The target is a bacterial type II toxin-antitoxin system RelE/ParE family toxin.

Target sequence: MKIFKNKWFAKFAREKGILDTDLCETVKDAESGLIDADYGGGVIKQRIARPNEGKSGGFRSIVLYRAKEKAFFVYGFPKKDKDNIKTDEIRWFKKMAKSTFALSEEQLEQLITTGNFIPVEPNEND

Starting minibinder sequence: RSAAEEKEIERKDIQPIVAELRGLIAEFKVAAKKATSGFTRELRKRPLEFFAVLLKSYLENLKQ

Backbone model:
Amino acid sequence: MKIFKNKWFAKFAREKGILDTDLCETVKDAESGLIDADYGGGVIKQRIARPNEGKSGGFRSIVLYRAKEKAFFVYGFPKKDKDNIKTDEIRWFKKMAKSTFALSEEQLEQLITTGNFIPVEPNEND
Amino acid sequence: RSAAEEKEIERKDIQPIVAELRGLIAEFKVAAKKATSGFTRELRKRPLEFFAVLLKSYLENLKQ
Repeated sequence: MKIFKNKWFAKFAREKGILDTDLCETVKDAESGLIDADYGGGVIKQRIARPNEGKSGGFRSIVLYRAKEKAFFVYGFPKKDKDNIKTDEIRWFKKMAKSTFALSEEQLEQLITTGNFIPVEPNEND
Repeated sequence: RSAAEEKEIERKDIQPIVAELRGLIAEFKVAAKKATSGFTRELRKRPLEFFAVLLKSYLENLKQ
């Protein structure tokens, strides 16, 4: 399983104190069948797994997800906004998934080199 | 197959993707202008930026 975040999500995660290990746990939950919402077309909404979350708040993510292959974190938001994503936005995320999974490995490597996709590392931030 | 034939097959596979990305970018520009809340506006900007990056990657491949 290869896990990525786009440039926007990397900034969001940094500002909110969301670690790469949290993202790895979030994908691990999805791989075990624990998916908060499956919108179809490779788009899921996942609760970001954080062991020190407290009783309020928390974050959700939109993940472009293909089981056992790749996951791309592309959007994040606080729990209070979970119902603000409408059918039109879900349709648009599905199109993002289609285009993203059509990328060749060479294109993906180029996007990593330019900093547009950032690999998520399970151990420490290398 | 010759190198030229492999390039032509690759171009045929890429051109529909480029066309779809151009259409999606146009669609999201309109949707972002229509947004009525800050959350919706920011949400709709994410696909636009994302697709612009992908379109650039595919266009670089077509220039070869």

All structures and binding changes here are predicted and scored by computer, not measured experimentally.

## Design 1: P47I/F50Q

What does P47I/F50Q do in the binder's second helix? Predicted binding is much stronger, and this becomes the current lead. Proline touches only target M96, whereas isoleucine also reaches E89, W92 and F93. Q50 keeps target M96 but trades V74, T100 and F117 for a hydrogen bond to N6. Fuller packing and a more regular helix may contribute, though neither substitution is tested alone.

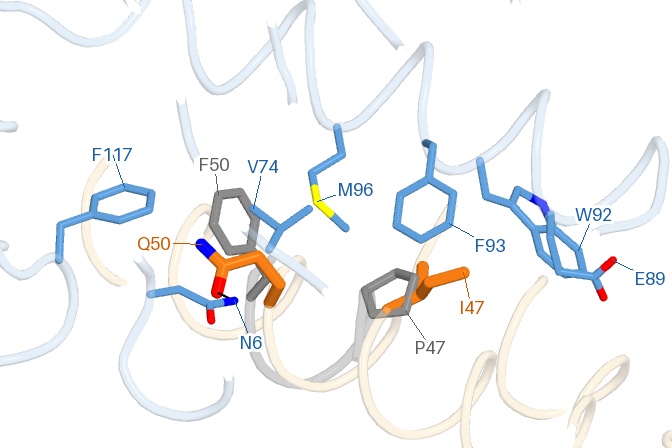
P47I/F50Q near target N6, W92, F93 and M96, with old side chains gray, new ones orange and target residues blue. Each close-up shows one of several predicted models, with close polar atoms joined by dashes; the text goes by what most predictions agree on, which may be fewer bonds.

## Design 2: L43R

How does L43R, in the same helix, compare with the current lead? It is predicted to bind far worse. Leucine sits against target Y75, I85, E89 and F93, while the arginine variant cannot be placed reliably. A long, charged side chain probably suits this largely hydrophobic pocket poorly.

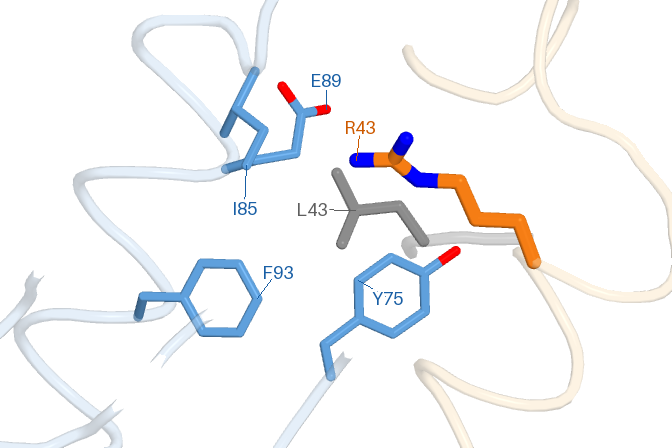
L43R overlaid on the earlier design's pose, with target Y75, I85, E89 and F93.

## Design 3: N61A

What follows from N61A, near the end of helix 2? It is predicted to be beneficial and is carried forward. Both side chains rest against target Q107, so the contacts do not explain the gain. Alanine's greater preference for helices may play a part.

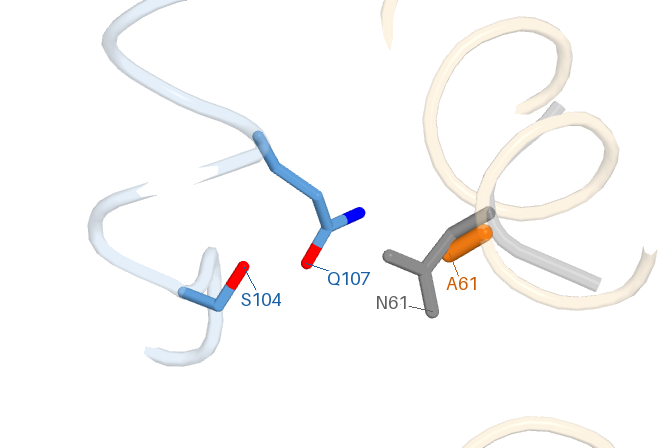
N61A beside target S104 and Q107.

## Design 4: L43E

What happens when L43E introduces a negative charge? Predicted binding is much weaker. No dependable bound arrangement emerges to replace leucine's packing. Burying a carboxylate among target Y75, I85 and F93, next to the acidic E89, is likely to be costly.

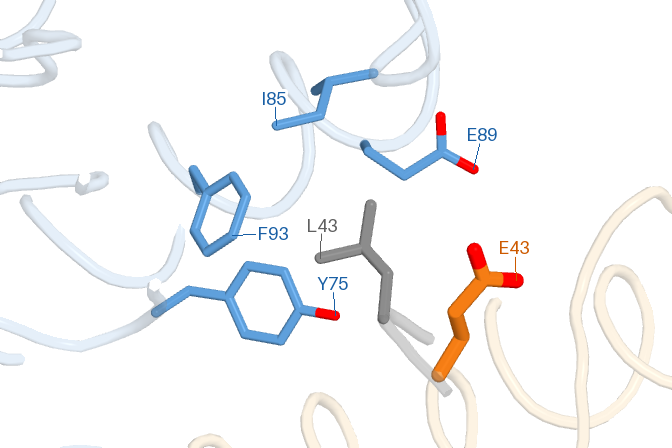
L43E overlaid on the earlier design's pose, with target Y75, I85, E89 and F93.

## Design 5: R46W

How does R46W fare in helix 2? It is inferior by the score. Tryptophan keeps arginine's contacts with target W8 and Y75 and adds V74, F93 and M96. However, binder L43 loses target I85, and binder R44 loses target W92. The bulky ring may gain its contacts at its neighbors' expense.

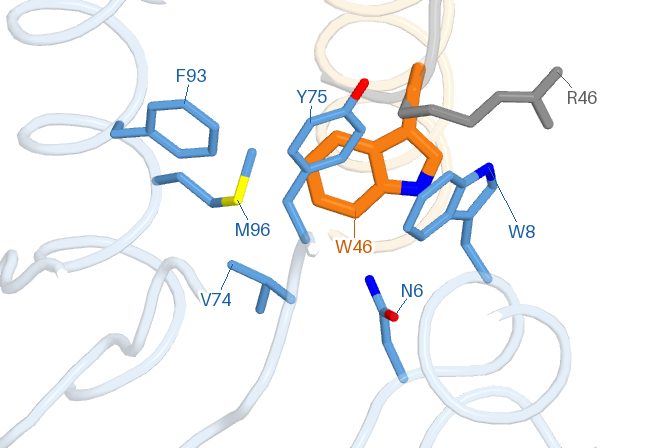
R46W among target W8, V74, Y75, F93 and M96.

## Design 6: L43P

What is the effect of L43P? It is predicted to be highly deleterious, and the binder's placement becomes uncertain. Proline lacks the backbone hydrogen that helices use for bonding, so it may distort helix 2 while also removing leucine's reach into the target pocket.

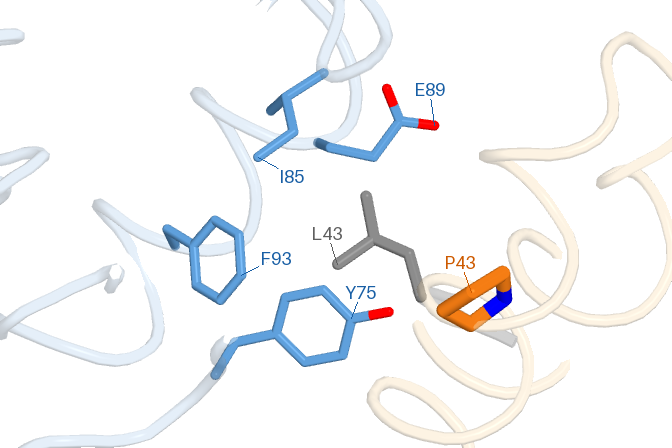
L43P overlaid on the earlier design's pose, with target Y75, I85, E89 and F93.

## Design 7: L43Y

What does an aromatic ring do in L43Y? The design is predicted to bind far worse. Tyrosine retains target Y75, E89 and F93 but loses I85, and binder F39 comes away from target F77, D81 and N84. The ring probably fits the pocket poorly enough to disturb the adjoining surface.

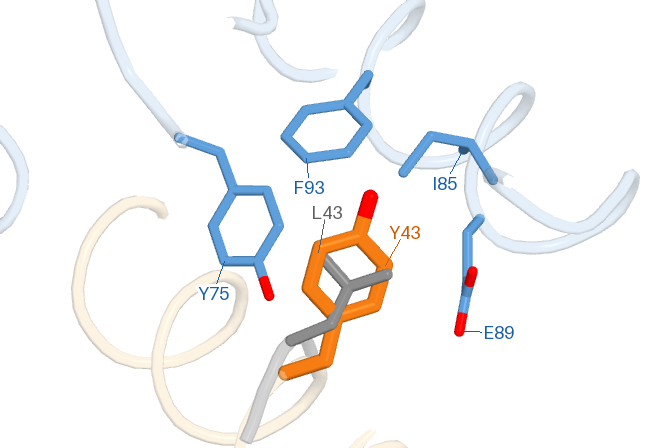
L43Y with target Y75, I85, E89 and F93.

## Design 8: L43W/S57L

How does the helix 2 pair L43W/S57L perform? By the score, it is far inferior. W43 loses target I85, and binder F39 loses target N84 and I85. L57 gives up serine's hydrogen bond to target Q107 for broader packing against L103, Q107, Q110 and L111. The changes around position 43 resemble those with tyrosine, but either substitution could contribute.

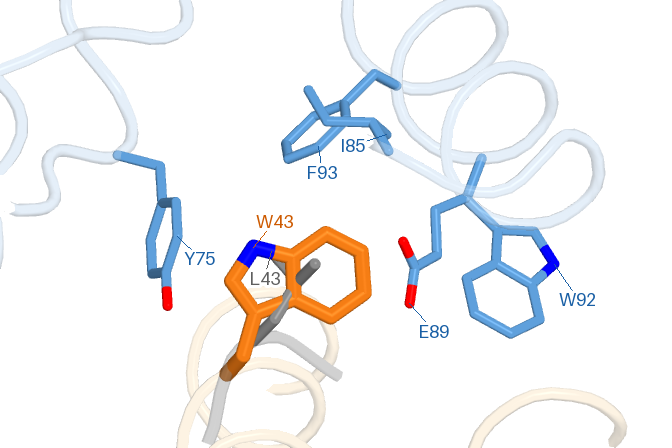
L43W with target Y75, I85, E89, W92 and F93.

## Design 9: S57N

Does S57N, one polar residue for another, make a difference? It is predicted to be neutral, and serine stays. Asparagine preserves the hydrogen bond to target Q107 and the contact with L111, adding a bond to the Q107 backbone. Binder Y58 meanwhile loses its hold on target A102, which may cancel any gain.

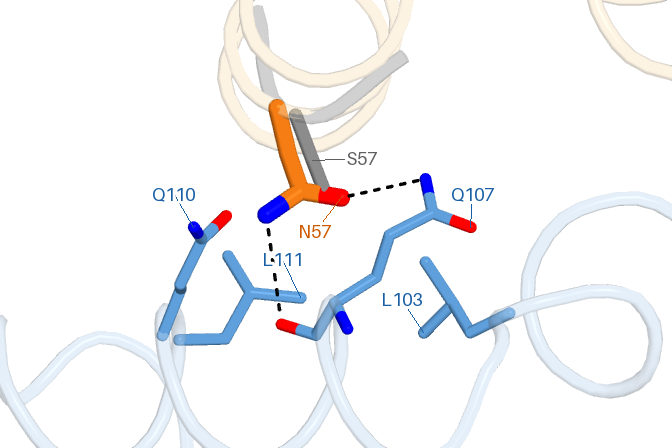
S57N near target L103, Q107, Q110 and L111.

## Design 10: F28V

What comes of F28V in the binder's first helix? Predicted binding is much stronger, making this the current lead. Both residues pack against target W92, so the contacts alone offer no explanation. Perhaps the smaller valine lets that tryptophan settle more comfortably between the binder's helices.

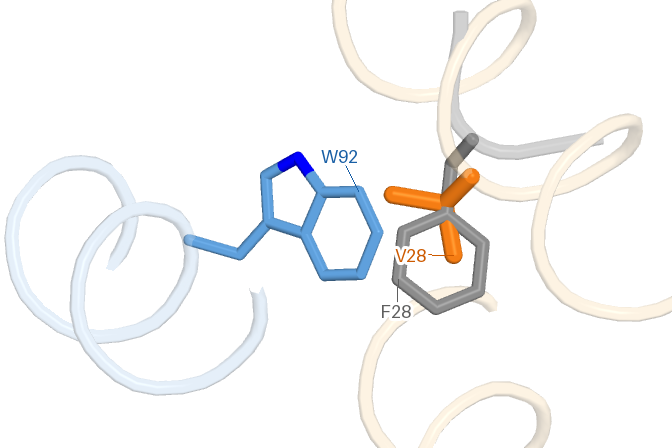
F28V beside target W92.

## Design 11: L21A/L43F

What does L21A/L43F, one substitution in each helix, produce? The pair is predicted to be very harmful. Alanine loses leucine's faint contact with target S99. F43 misses target I85, as the other aromatics do, while binder F39 loses target N84 and binder I47 loses target E89. This pattern suggests a shape mismatch at position 43, although L21A is not tested separately.

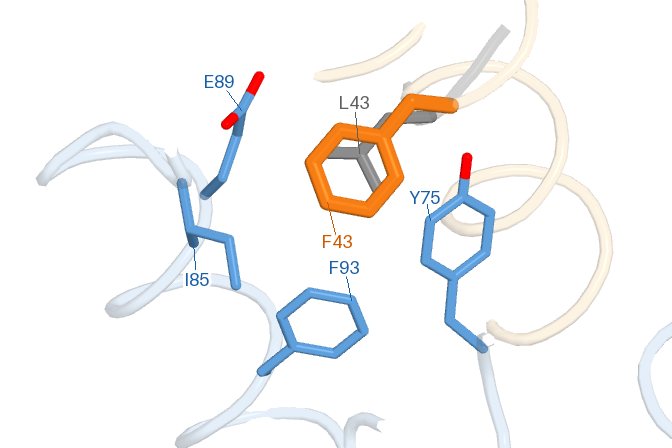
L43F with target Y75, I85, E89 and F93.

## Design 12: F51Y/L54Q

How do the polar groups of F51Y/L54Q affect helix 2? Predicted binding is about the same, and neither is kept. Y51 retains packing against target W92, K95 and M96 and adds a hydrogen bond to the W92 backbone. Q54 exchanges contact with target L103 for hydrogen bonds to S99 and T100. The new bonds may only repay the cost of removing water from these groups.

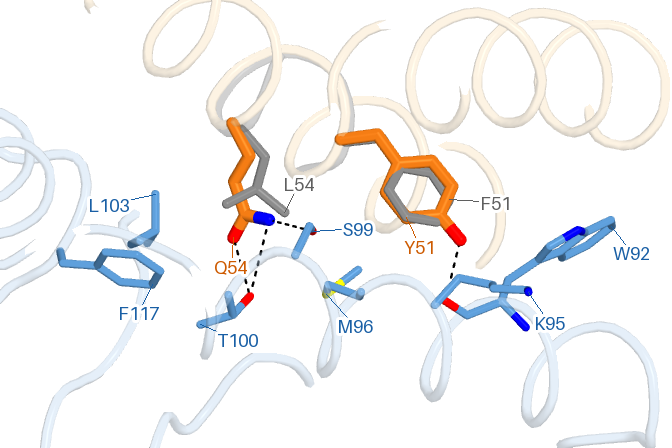
F51Y/L54Q near target W92, K95, M96, S99, T100 and L103.

## Design 13: L21H

What does L21H change in helix 1? It is predicted to be harmless but brings no advantage, so leucine remains. Histidine turns a glancing contact with target S99 into a hydrogen bond, while binder Y58 loses its bond to the backbone of target A102. The two changes may offset each other.

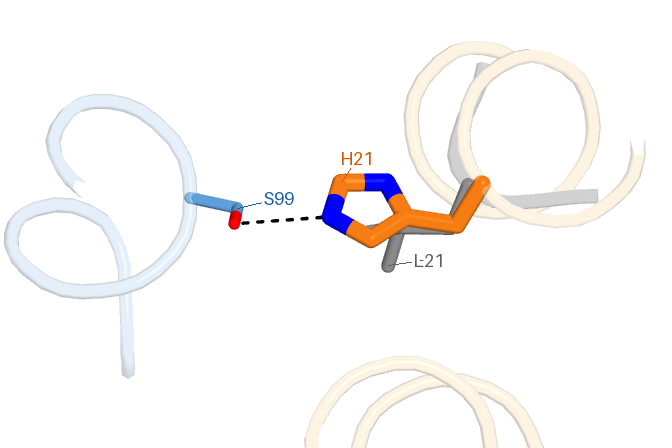
L21H beside target S99.

## Design 14: V28W/R46M

Where does V28W/R46M stand against the current lead? It is predicted to bind far worse. W28 still touches target W92, but binder E27 loses its hydrogen bond to that residue. M46 keeps target W8 and Y75 and adds F93, without arginine's charge. Crowding at position 28 would fit the F28V result, though the two substitutions' effects cannot be separated.

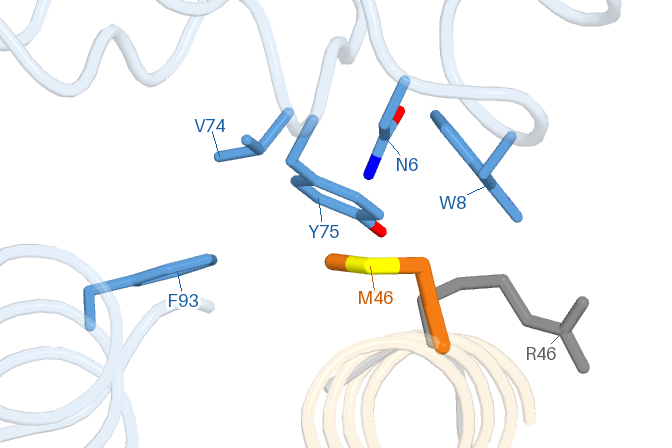
R46M near target W8, Y75 and F93.

## Design 15: V30P

What happens when V30P puts proline into helix 1? Predicted binding is essentially unchanged, and valine is retained. Neither residue makes a lasting contact with the target, which may explain the tolerance despite proline's tendency to disrupt helices.

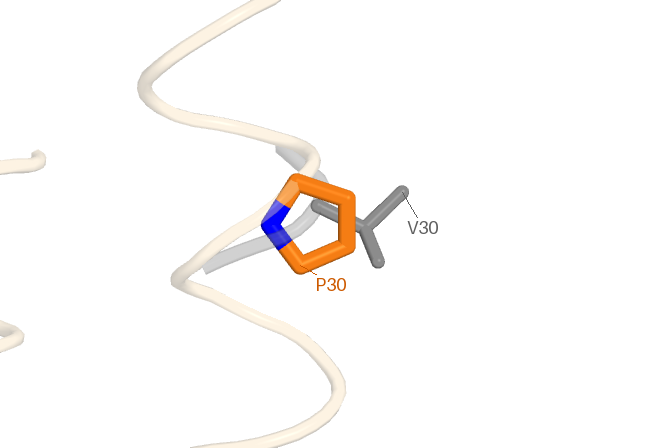
V30P, with no target residue close enough to be drawn.

## Design 16: Q50M

How does Q50M compare in helix 2? The two designs are about level by the score, so glutamine stays. Methionine keeps target M96 and replaces the hydrogen bond to N6 with packing against F117. That bond therefore seems replaceable by a nonpolar contact.

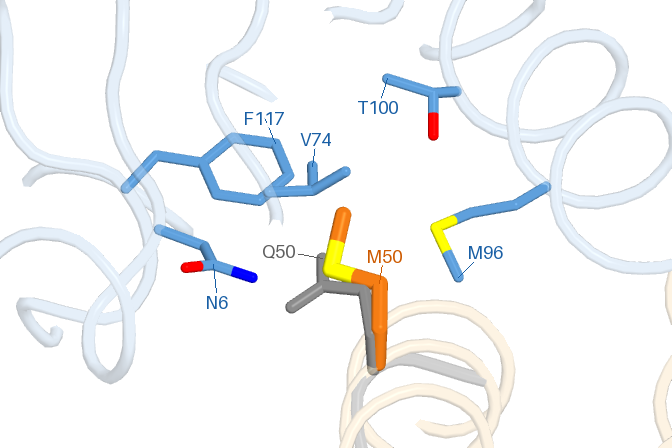
Q50M near target N6, M96 and F117.

## Design 17: D13R

What does the charge reversal D13R do in helix 1? It is predicted to be helpful and joins the current lead. Aspartate has no consistent target partner, whereas arginine donates a hydrogen bond to the backbone of target A102. Its length probably brings an otherwise distant carbonyl within reach.

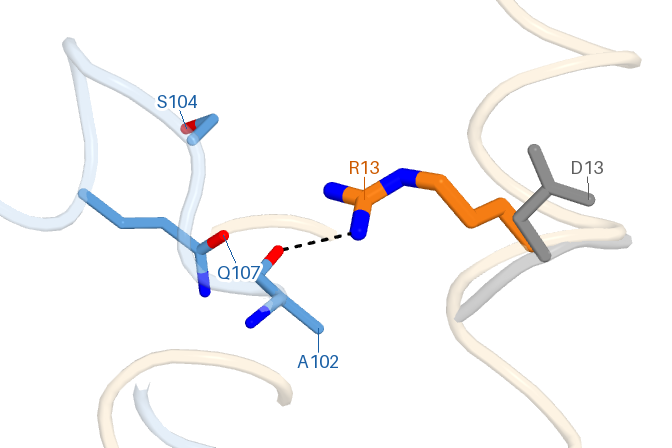
D13R near target A102, S104 and Q107.

## Design 18: E27M/R44N

What results when E27M/R44N removes a charge from each helix? The pair is predicted to be neutral and is not adopted. Binder E27 forms a salt bridge with target R91 and a hydrogen bond with W92, while binder R44 pairs with target E89. Their replacements only graze the target. These polar links appear dispensable in this combination, for reasons the contacts do not reveal.

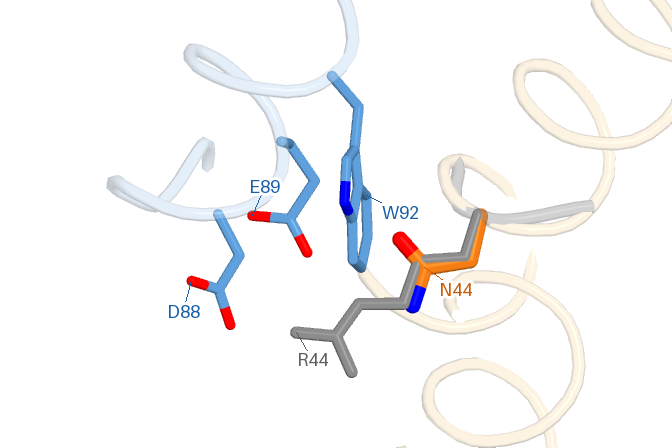
R44N near target D88, E89 and W92.

## Design 19: L43I

How does leucine's isomer fare in L43I? Predicted binding is about the same, and the current lead stands. Isoleucine keeps all of leucine's target partners: Y75, I85, E89 and F93. The pocket apparently accepts either branched aliphatic side chain of this size.

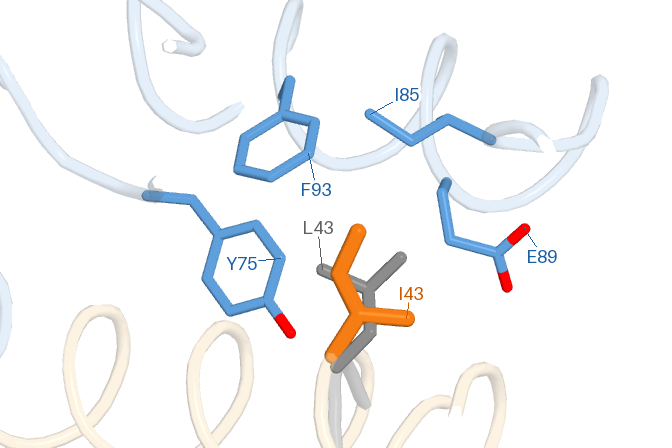
L43I with target Y75, I85, E89 and F93.

## What the predictions favor

The best design overall carries D13R/F28V/P47I/F50Q/N61A. It is predicted to bind far better than the start, with a confidently modelled interface.

Final sequence: RSAAEEKEIERKRIQPIVAELRGLIAEVKVAAKKATSGFTRELRKRILEQFAVLLKSYLEALKQ

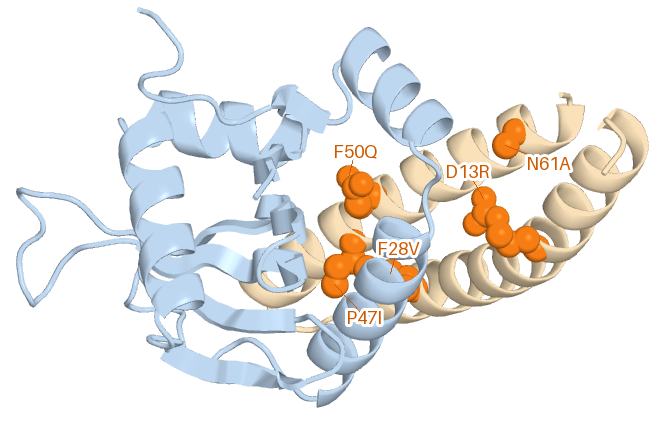
The final complex, with the target pale blue, the binder pale orange and side chains that differ from the start as orange spheres.

The predictions favor a closely fitted hydrophobic core on the binder's second helix. Position 43 calls for leucine or isoleucine against target Y75, I85, E89 and F93, with binder F39 covering the adjacent surface. Binder I47 and F51 pack against target W92 and M96, although I47 is assessed only together with Q50. From helix 1, valine at position 28 suits target W92 much better than phenylalanine.

Around this core, the predictions favor binder arginine at 13 to reach the target backbone, alanine at 61, and arginine over tryptophan at 46. Position 50 accepts glutamine or methionine. Extra hydrogen bonds from binder positions 21, 51, 54 and 57 bring no clear predicted gain.

The predictions argue most strongly against charge, proline or aromatic rings at binder position 43, and also against bulky rings at 28 and 46. On this target, preserving the fit of neighboring side chains appears to matter more than adding contacts.